Reading substitutions in a nanobody against an Enterococcus protein

The starting design is a 126-residue nanobody modelled against an FAD/NAD(P)-binding domain-containing protein from Enterococcus, possibly a single domain of it. Nothing here is measured: structures and effects on binding are all computed.

Target: MLLTRCKNYHLYQLSQTEQEIQKAKTREFGDRILVMGSCFLDCQVAVELAEQGKEVIIIERLDELLHDCLHSPMRAELMKRLEALVVLFYLETIIIKVEKDQVYLMNQENIKTSLTVDTIIVPKNYEFC

Starting nanobody: QVQLQESGGGLVQAGGSLRLSCAASGSDVSDDSMGWYRQAPGKEREFVAGINSAGNTVYADSVKGRFTISRDNAKNTVYLQMNSLKPEDTAVYYCAVGLARWRGYMNFRERDFDYWGQGTQVTVSS

Predicted complex (target, then binder):
């Protein structure tokens, strides 16, 4: 089910060592996943990954999740699922660089921080979402 | 109304440790975001560390690995454990609370905080 949605995404697996590279290959996505964007499909992917026990982090450059479905009754339900699964999210935040397994973030106030993640999921049409 | 009182500041030699505490009163803050900012003389106030209601933490790169934020909801208190202190950590440290945030919310911008403490001075001598 999750893999059928991956047609719309680029997947970037981040490695630290040869042993960790081997683990990533046998565990398709790894344990800690960063999803770029928060359109409806992105959030569905986040929920599916979180339901599999993954730690999921959403990075959204806008100040609100689910901009593409503001009037849909499905929005409220999806937000409830994100909350229940404790999906993590950064608003008004962008990736400024990636080095090895570290992803560097910056928000609207120029606060910089870094994350260790196994995989970055990027929509093929990211700039429109 | 939430009132915040910081404590634990002081003078310490470089390489030393301090633990800051911030007790919230007037309202239970268990469902709120909490954080620490600092301001050195002549500089803008800057982010140090944040913790959401689910216990997830974010650190400024300059303190990562040296500082640890934690919360004790039973005591309505947030802590900042500061290890391996450097002279550049010298600043007034402010505690802050942001009301009613989504549990997975990871932003700790100044505008995310609704209440601020009066600050406690930390001075690190070389």
């Amino acid at each position: 089910m999750l893999l059928t949605r991956c047609k719309n995404y680029h997947l970037y697996q981040l490695s630290q060592t040869e042993q960790e590279i081997q683990k990533a290959k046998t565990r398709e996505f790894g344990d800690r996943i960063l999803v770029m964007g928060s359109c409806f499909l992105d959030c569905q992917v986040a929920v599916e990954l979180a339901e599999q026990g993954k730690e999921v982090i959403i990075i959204e450059r806008l100040d609100e999740l689910l901009h593409d479905c503001l009037h849909s009754p499905m929005r409220a339900e999806l937000m409830k699922r994100l909350e229940a699964l404790v999906v993590l999210f950064y608003l008004e935040t962008i990736i400024i660089k990636v080095e090895k397994d570290q992803v560097y973030l910056m928000n609207q106030e120029n606060i910089k921080t870094s994350l260790t993640v196994d995989t970055i999921i990027v929509p093929k049409n990211y700039e429109f979402c | 109304q939430v009132q915040l009182q910081e404590s634990g500041g002081g003078l310490v030699q470089a390489g030393g440790s301090l633990r800051l505490s911030c007790a919230a009163s007037g309202s239970d803050v268990s469902d709120d975001s909490m954080g620490w900012y600092r301001q050195a003389p002549g500089k803008e106030r800057e982010f140090v560390a944040g913790i959401n209601s689910a216990g997830n933490t974010v650190y400024a790169d300059s303190v990562k690995g040296r500082f640890t934020i934690s919360r004790d909801n039973a005591k309505n208190t947030v802590y900042l454990q500061m290890n391996s202190l450097k002279p550049e950590d010298t600043a007034v440290y402010y505690c802050a609370v942001g009301l009613a945030r989504w549990r997975g919310y990871m932003n700790f911008r100044e505008r995310d905080f609704d209440y601020w403490g009066q600050g406690t001075q930390v001075t690190v001598s070389s």

Numbering is sequential along each chain. The nanobody's CDR3 loop lies along the target strand from Leu88 to Leu91, with Gly104 and Met106 forming backbone hydrogen bonds to target Phe89. On one side, binder Trp102 meets target Met79 and Glu83; on the other, binder Arg109 and Arg111 form salt bridges with target Glu92. CDR2 and framework residues cover target Leu88, Tyr90, Ile111, Thr113 and Ser114. Every substitution below is in the nanobody, and each variant is compared with the parent, the best design so far.

How does Arg111 to Asn look for binding? Prediction: poor; binding deteriorates. Arginine forms a salt bridge with target Glu92, whereas the short, neutral asparagine only grazes target Glu109. The lost charge pair is the likely cost.

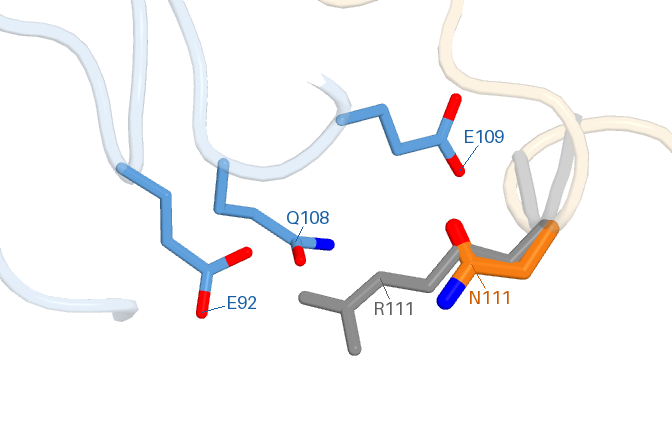
Arg111 to Asn near target Glu92, Gln108 and Glu109, with the old side chain gray, the new one orange and target residues blue. In every panel, a dashed line is a polar contact in that particular model; the text counts only contacts that most of the models share.

Is binding diminished in the Arg111 to Trp variant? Prediction: yes, greatly. No reliable binding pose emerges. A bulky, uncharged ring presumably cannot replace arginine's pairing with target Glu92.

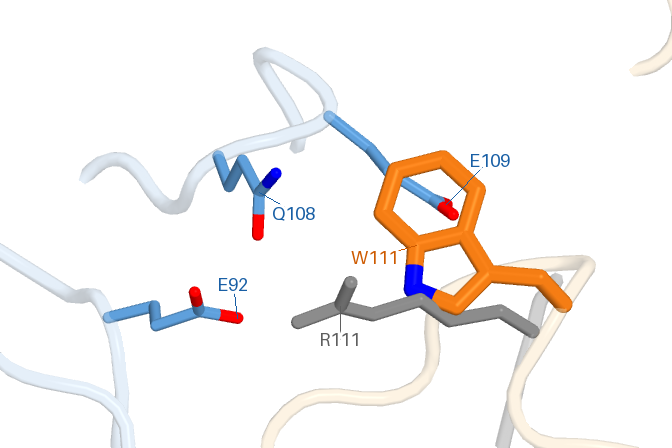
Arg111 to Trp, laid onto the parent's pose, near target Glu92, Gln108 and Glu109.

Does Tyr59 to Gln with Arg111 to Tyr improve binding? Prediction: no, it makes binding much worse. The parent uses these positions for a backbone hydrogen bond to target Thr113 and the Glu92 salt bridge, and the variant cannot be placed with confidence. Losing Arg111 may be enough, but the two effects cannot be separated.

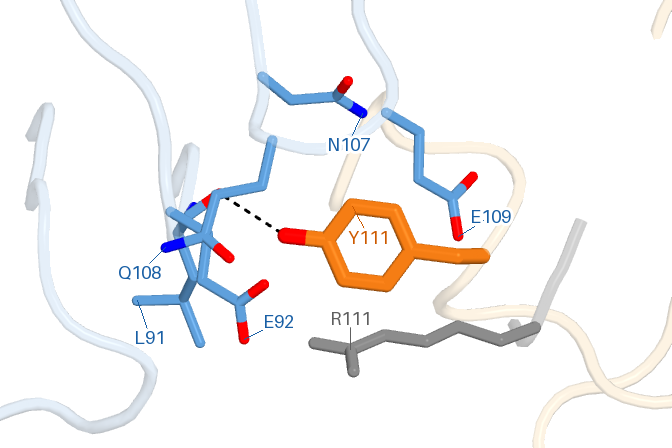
Arg111 to Tyr near target Leu91, Glu92, Gln108 and Glu109.

Would you keep or drop the variant with Arg103 to Leu and Phe108 to Asn? Prediction: drop it; binding suffers badly. Arg103 only brushes target Glu83 and Val86, and Phe108 only brushes target Ile111, yet the pose becomes uncertain. Such light contacts do not explain the loss; either residue might support the shape of CDR3.

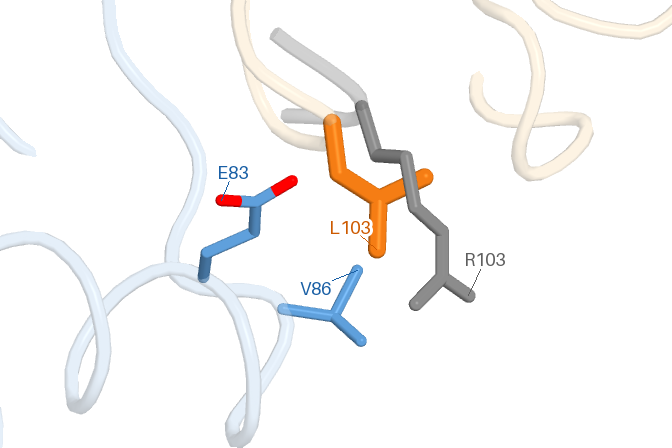
Arg103 to Leu near target Glu83 and Val86.

How would you describe the impact of Trp102 to His on binding? Prediction: positive. Tryptophan rests on target Met79, Glu83 and Phe89 and hydrogen-bonds to Glu83. Histidine keeps the packing on Glu83 and Phe89, adds Leu82 and hydrogen-bonds to the Met79 backbone. A smaller polar side chain may fit better against this helix. This variant becomes the parent.

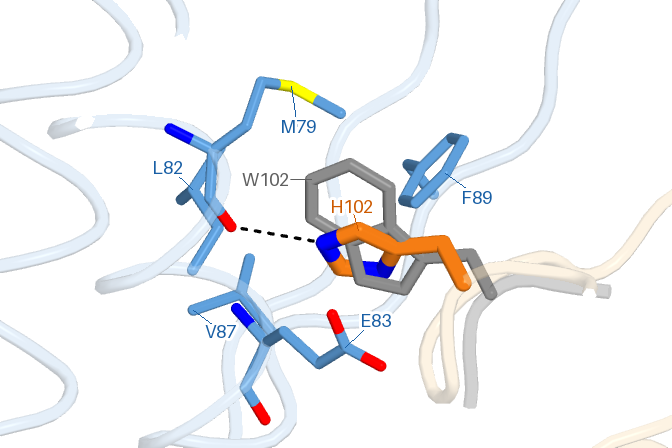
Trp102 to His among target Met79, Leu82, Glu83 and Phe89.

How does Tyr105 to Ile look for binding? Prediction: very poor; binding deteriorates sharply. Tyrosine lies against target Phe89 and Leu91, which isoleucine scarcely reaches. Its branched shape may sit badly here, and new salt bridges from binder Arg109 and Arg111 to target Asp63 do not compensate.

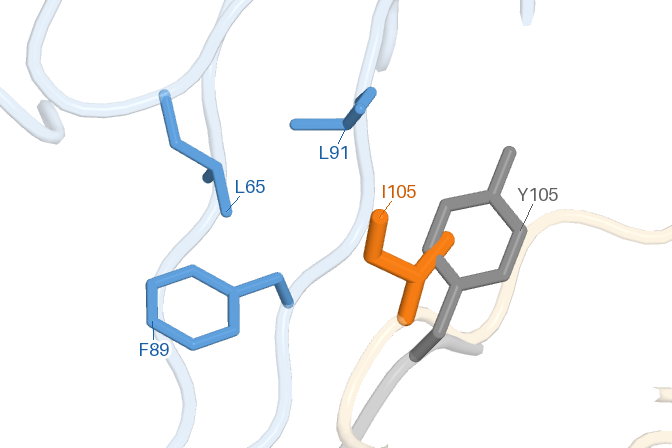
Tyr105 to Ile near target Leu65, Phe89 and Leu91.

Is binding diminished in the Ala54 to Met variant? Prediction: yes, severely. Methionine turns a glancing CDR2 contact with target Val86 into packing, but binder His102 loses target Leu82. The added bulk may shift how the nanobody sits.

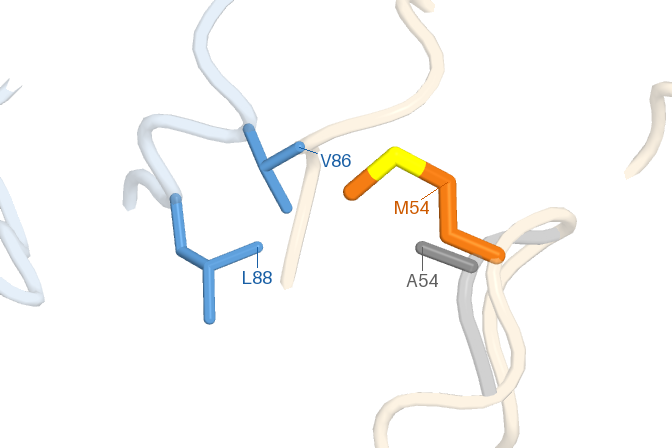
Ala54 to Met near target Val86 and Leu88.

Does Asn52 to Met with His102 to Phe improve binding? Prediction: no, it makes binding worse. Methionine packs against target Leu88, which asparagine hardly touches. Phenylalanine contacts target Met79, Glu83 and Phe89 but gives up Leu82 and the hydrogen bond to Met79. Binder Tyr59 and Asp61 gain backbone bonds to target Thr113 and Lys112. A large ring at 102 may be unfavorable, though either substitution could be responsible.

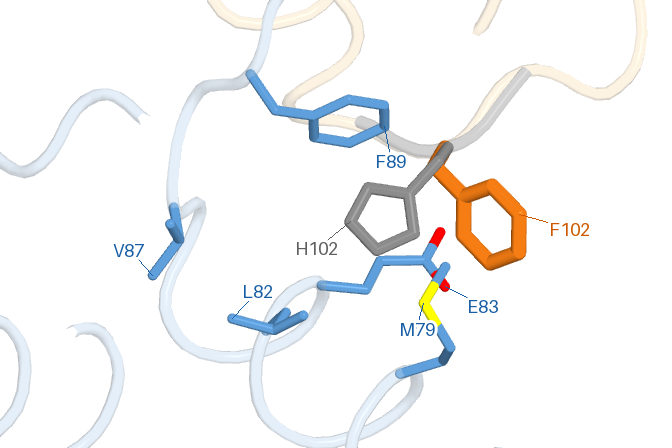
His102 to Phe among target Met79, Leu82, Glu83 and Phe89.

Would you keep or drop the variant with Tyr59 to Leu and Arg111 to Leu? Prediction: drop it; binding suffers greatly. In this parent, Tyr59 only skims target Lys112 and Thr113, while Arg111 pairs with target Glu92 and hydrogen-bonds to Gln108. Neither leucine holds a lasting contact. The result fits the other Arg111 losses, although position 59 may contribute.

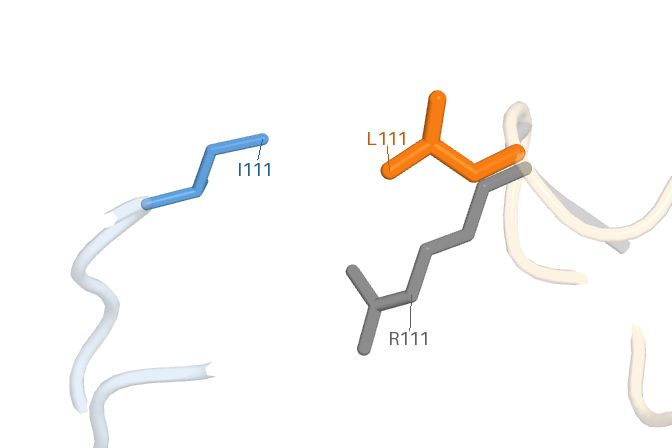
Arg111 to Leu, with the parent laid onto the variant's pose, near target Ile111.

How would you describe the impact of Arg109 to Ile on binding? Prediction: strongly negative. Arginine bridges to target Glu92 and lies against target Glu109; with isoleucine, no dependable pose is found. A hydrophobic side chain probably does not suit this acidic patch.

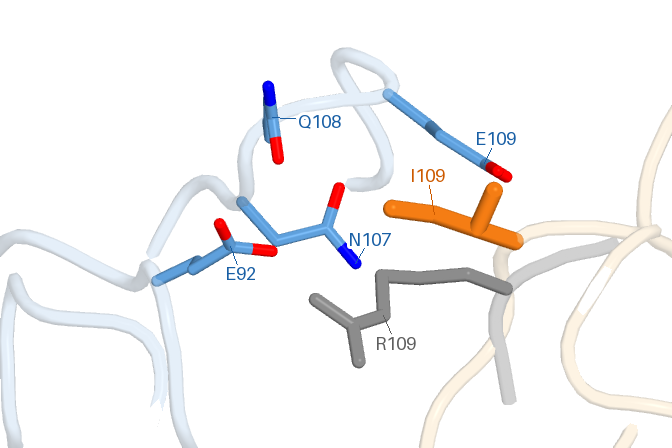
Arg109 to Ile, laid onto the parent's pose, near target Glu92, Asn107, Gln108 and Glu109.

How does Gly104 to Ser with Glu110 to Arg look for binding? Prediction: very poor; binding falls steeply. Both positions keep their backbone bonds, to target Phe89 and Glu109 respectively. Serine adds packing on target Leu88 and Phe89 and a hydrogen bond to the Val87 backbone. Binder Val58, Tyr59 and Arg109 also gain contacts, but His102 loses its hold on target Met79 and Leu82. This pair alone cannot show which substitution is costly.

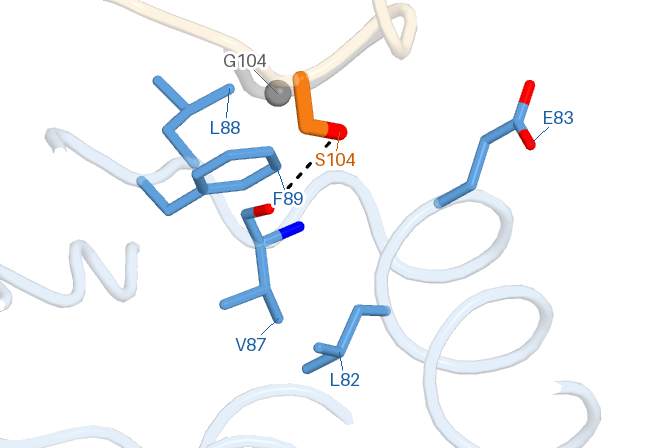
Gly104 to Ser near target Val87, Leu88 and Phe89.

Is binding diminished in the Gly104 to Asn variant? Prediction: yes, by a wide margin. Asparagine retains the backbone bond to target Phe89, adds bonds to the backbones of Glu83 and Val87, and packs on all three and Leu88. Binder His102 again loses target Met79 and Leu82, so the new contacts may come at the price of displacing the loop.

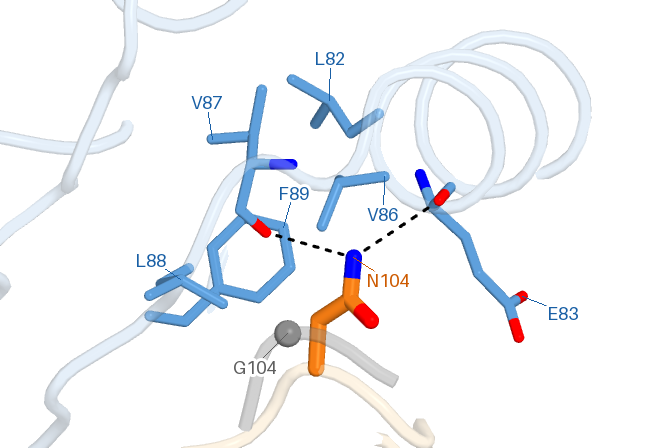
Gly104 to Asn near target Glu83, Val87, Leu88 and Phe89.

Does Gly104 to Ala improve binding? Prediction: no, it makes binding far worse. Alanine keeps the Phe89 backbone bond and adds packing on target Leu88, yet even one methyl group costs His102 the same contacts. All three replacements suggest that this position needs glycine's small size or backbone freedom.

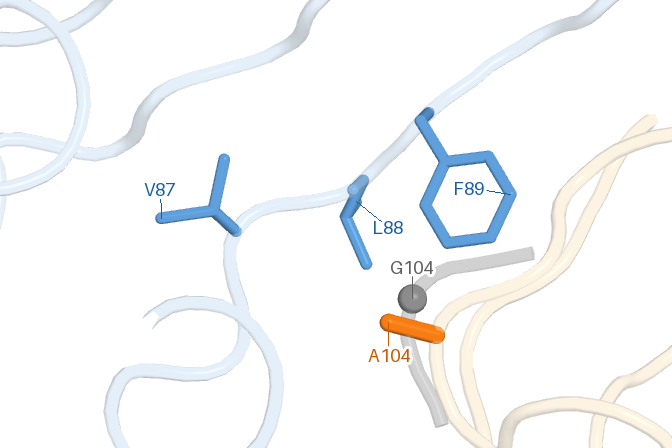
Gly104 to Ala near target Val87, Leu88 and Phe89.

Would you keep or drop the Glu110 to Lys variant? Prediction: keep it; binding improves. Lysine preserves the backbone bond to target Glu109 and now packs against it, while binder Val58 and Tyr59 regain contacts with target Tyr90 and Thr113. The starting design holds the two glutamates close together, so relief of repulsion is a plausible reason. It also suggests that serine, more than arginine, burdened the earlier double variant. This variant becomes the parent.

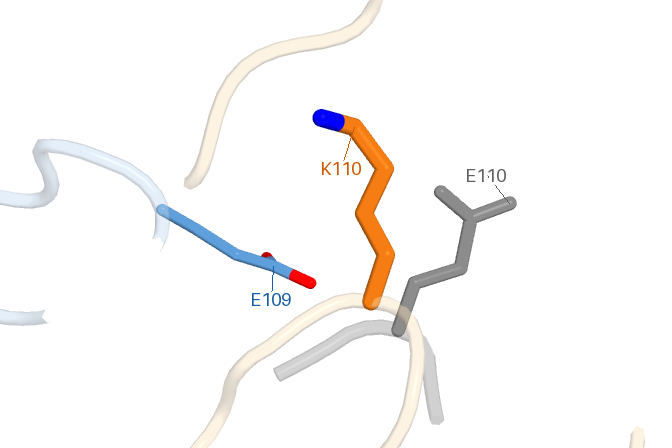
Glu110 to Lys beside target Glu109.

How would you describe the impact of Tyr105 to Phe with Asn107 to Thr? Prediction: strongly negative. Phenylalanine keeps target Leu91 but loses Phe89. Threonine retains asparagine's hydrogen bond to the Leu91 backbone but not its packing on target Tyr90 and Leu91. Binder Val58 and His102 also lose contacts. A looser fit along the strand may be the cause, though neither substitution is isolated.

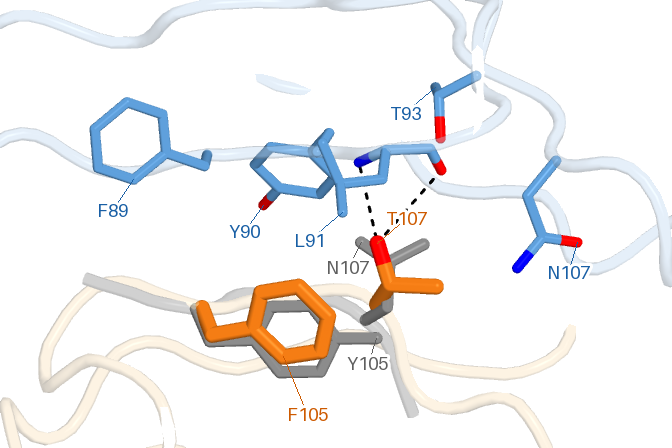
Tyr105 to Phe and Asn107 to Thr near target Phe89, Tyr90 and Leu91.

How does His102 to Ser with Tyr105 to Asn look for binding? Prediction: promising; binding improves. Serine gives up target Met79 and Leu82 and only grazes Glu83 and Phe89, while asparagine keeps Phe89 but loses Leu91. Binder Asn107 gains a hydrogen bond to the Phe89 backbone, and Arg103 shifts its packing from target Glu83 to Val86. Two smaller polar residues may let CDR3 settle against the strand, but neither can take sole credit. This variant becomes the parent.

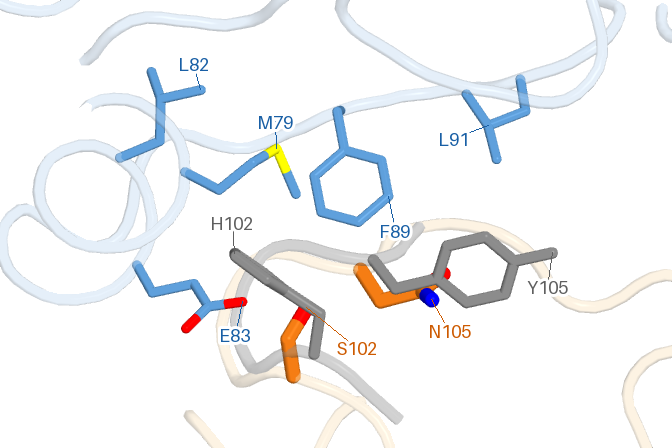
His102 to Ser and Tyr105 to Asn near target Met79, Leu82, Glu83, Phe89 and Leu91.

Is binding diminished in the Arg103 to Trp variant? Prediction: yes, diminished. Arginine hydrogen-bonds to the backbone of target Glu83 and lies against Val86. Tryptophan makes only faint contact with Glu83, Val87 and Phe89, probably because its rigid ring cannot match arginine's reach. The parent stays.

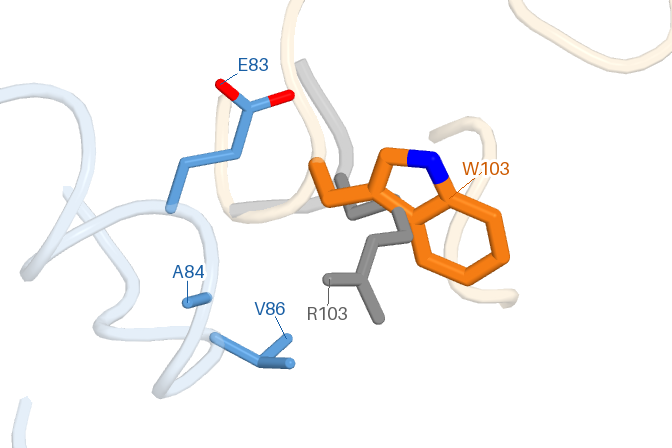
Arg103 to Trp near target Glu83, Ala84 and Val86.

The best design overall carries Ser102, Asn105 and Lys110. It has a confidently modelled interface and is predicted to bind far better than the starting design.

Final nanobody: QVQLQESGGGLVQAGGSLRLSCAASGSDVSDDSMGWYRQAPGKEREFVAGINSAGNTVYADSVKGRFTISRDNAKNTVYLQMNSLKPEDTAVYYCAVGLARSRGNMNFRKRDFDYWGQGTQVTVSS

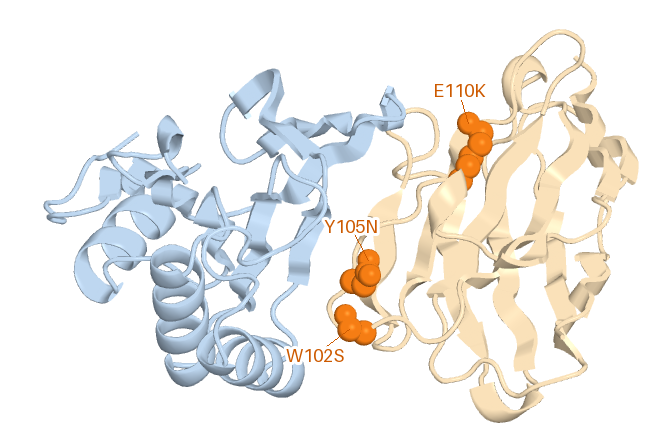
The final complex, with the target pale blue, the nanobody pale orange and side chains that differ from the start as orange spheres.

The predictions favor a CDR3 that lies closely along target Leu88 to Leu91: glycine at 104, hydrophobic Met106 and hydrogen-bonding Asn107, with small polar residues at 102 and 105 as a pair. Arg103 links to the target helix at Glu83. Binder Phe47, Asn56, Val58, Tyr59, Asp61 and Lys64 provide supporting contacts with target Leu88, Tyr90 and Ile111 to Ser114.

Facing target Asp63, Glu92 and Glu109, the predictions favor positive side chains: Arg109 for its salt bridges and lysine over glutamate at 110. They also favor keeping Arg111, since every variant replacing it fares worse, although its salt bridge is not among the final design's contacts. They disfavor uncharged replacements for these arginines, a side chain at 104, isoleucine at 105, and bulky hydrophobic residues at 54 or 103, even where the substitution adds contacts.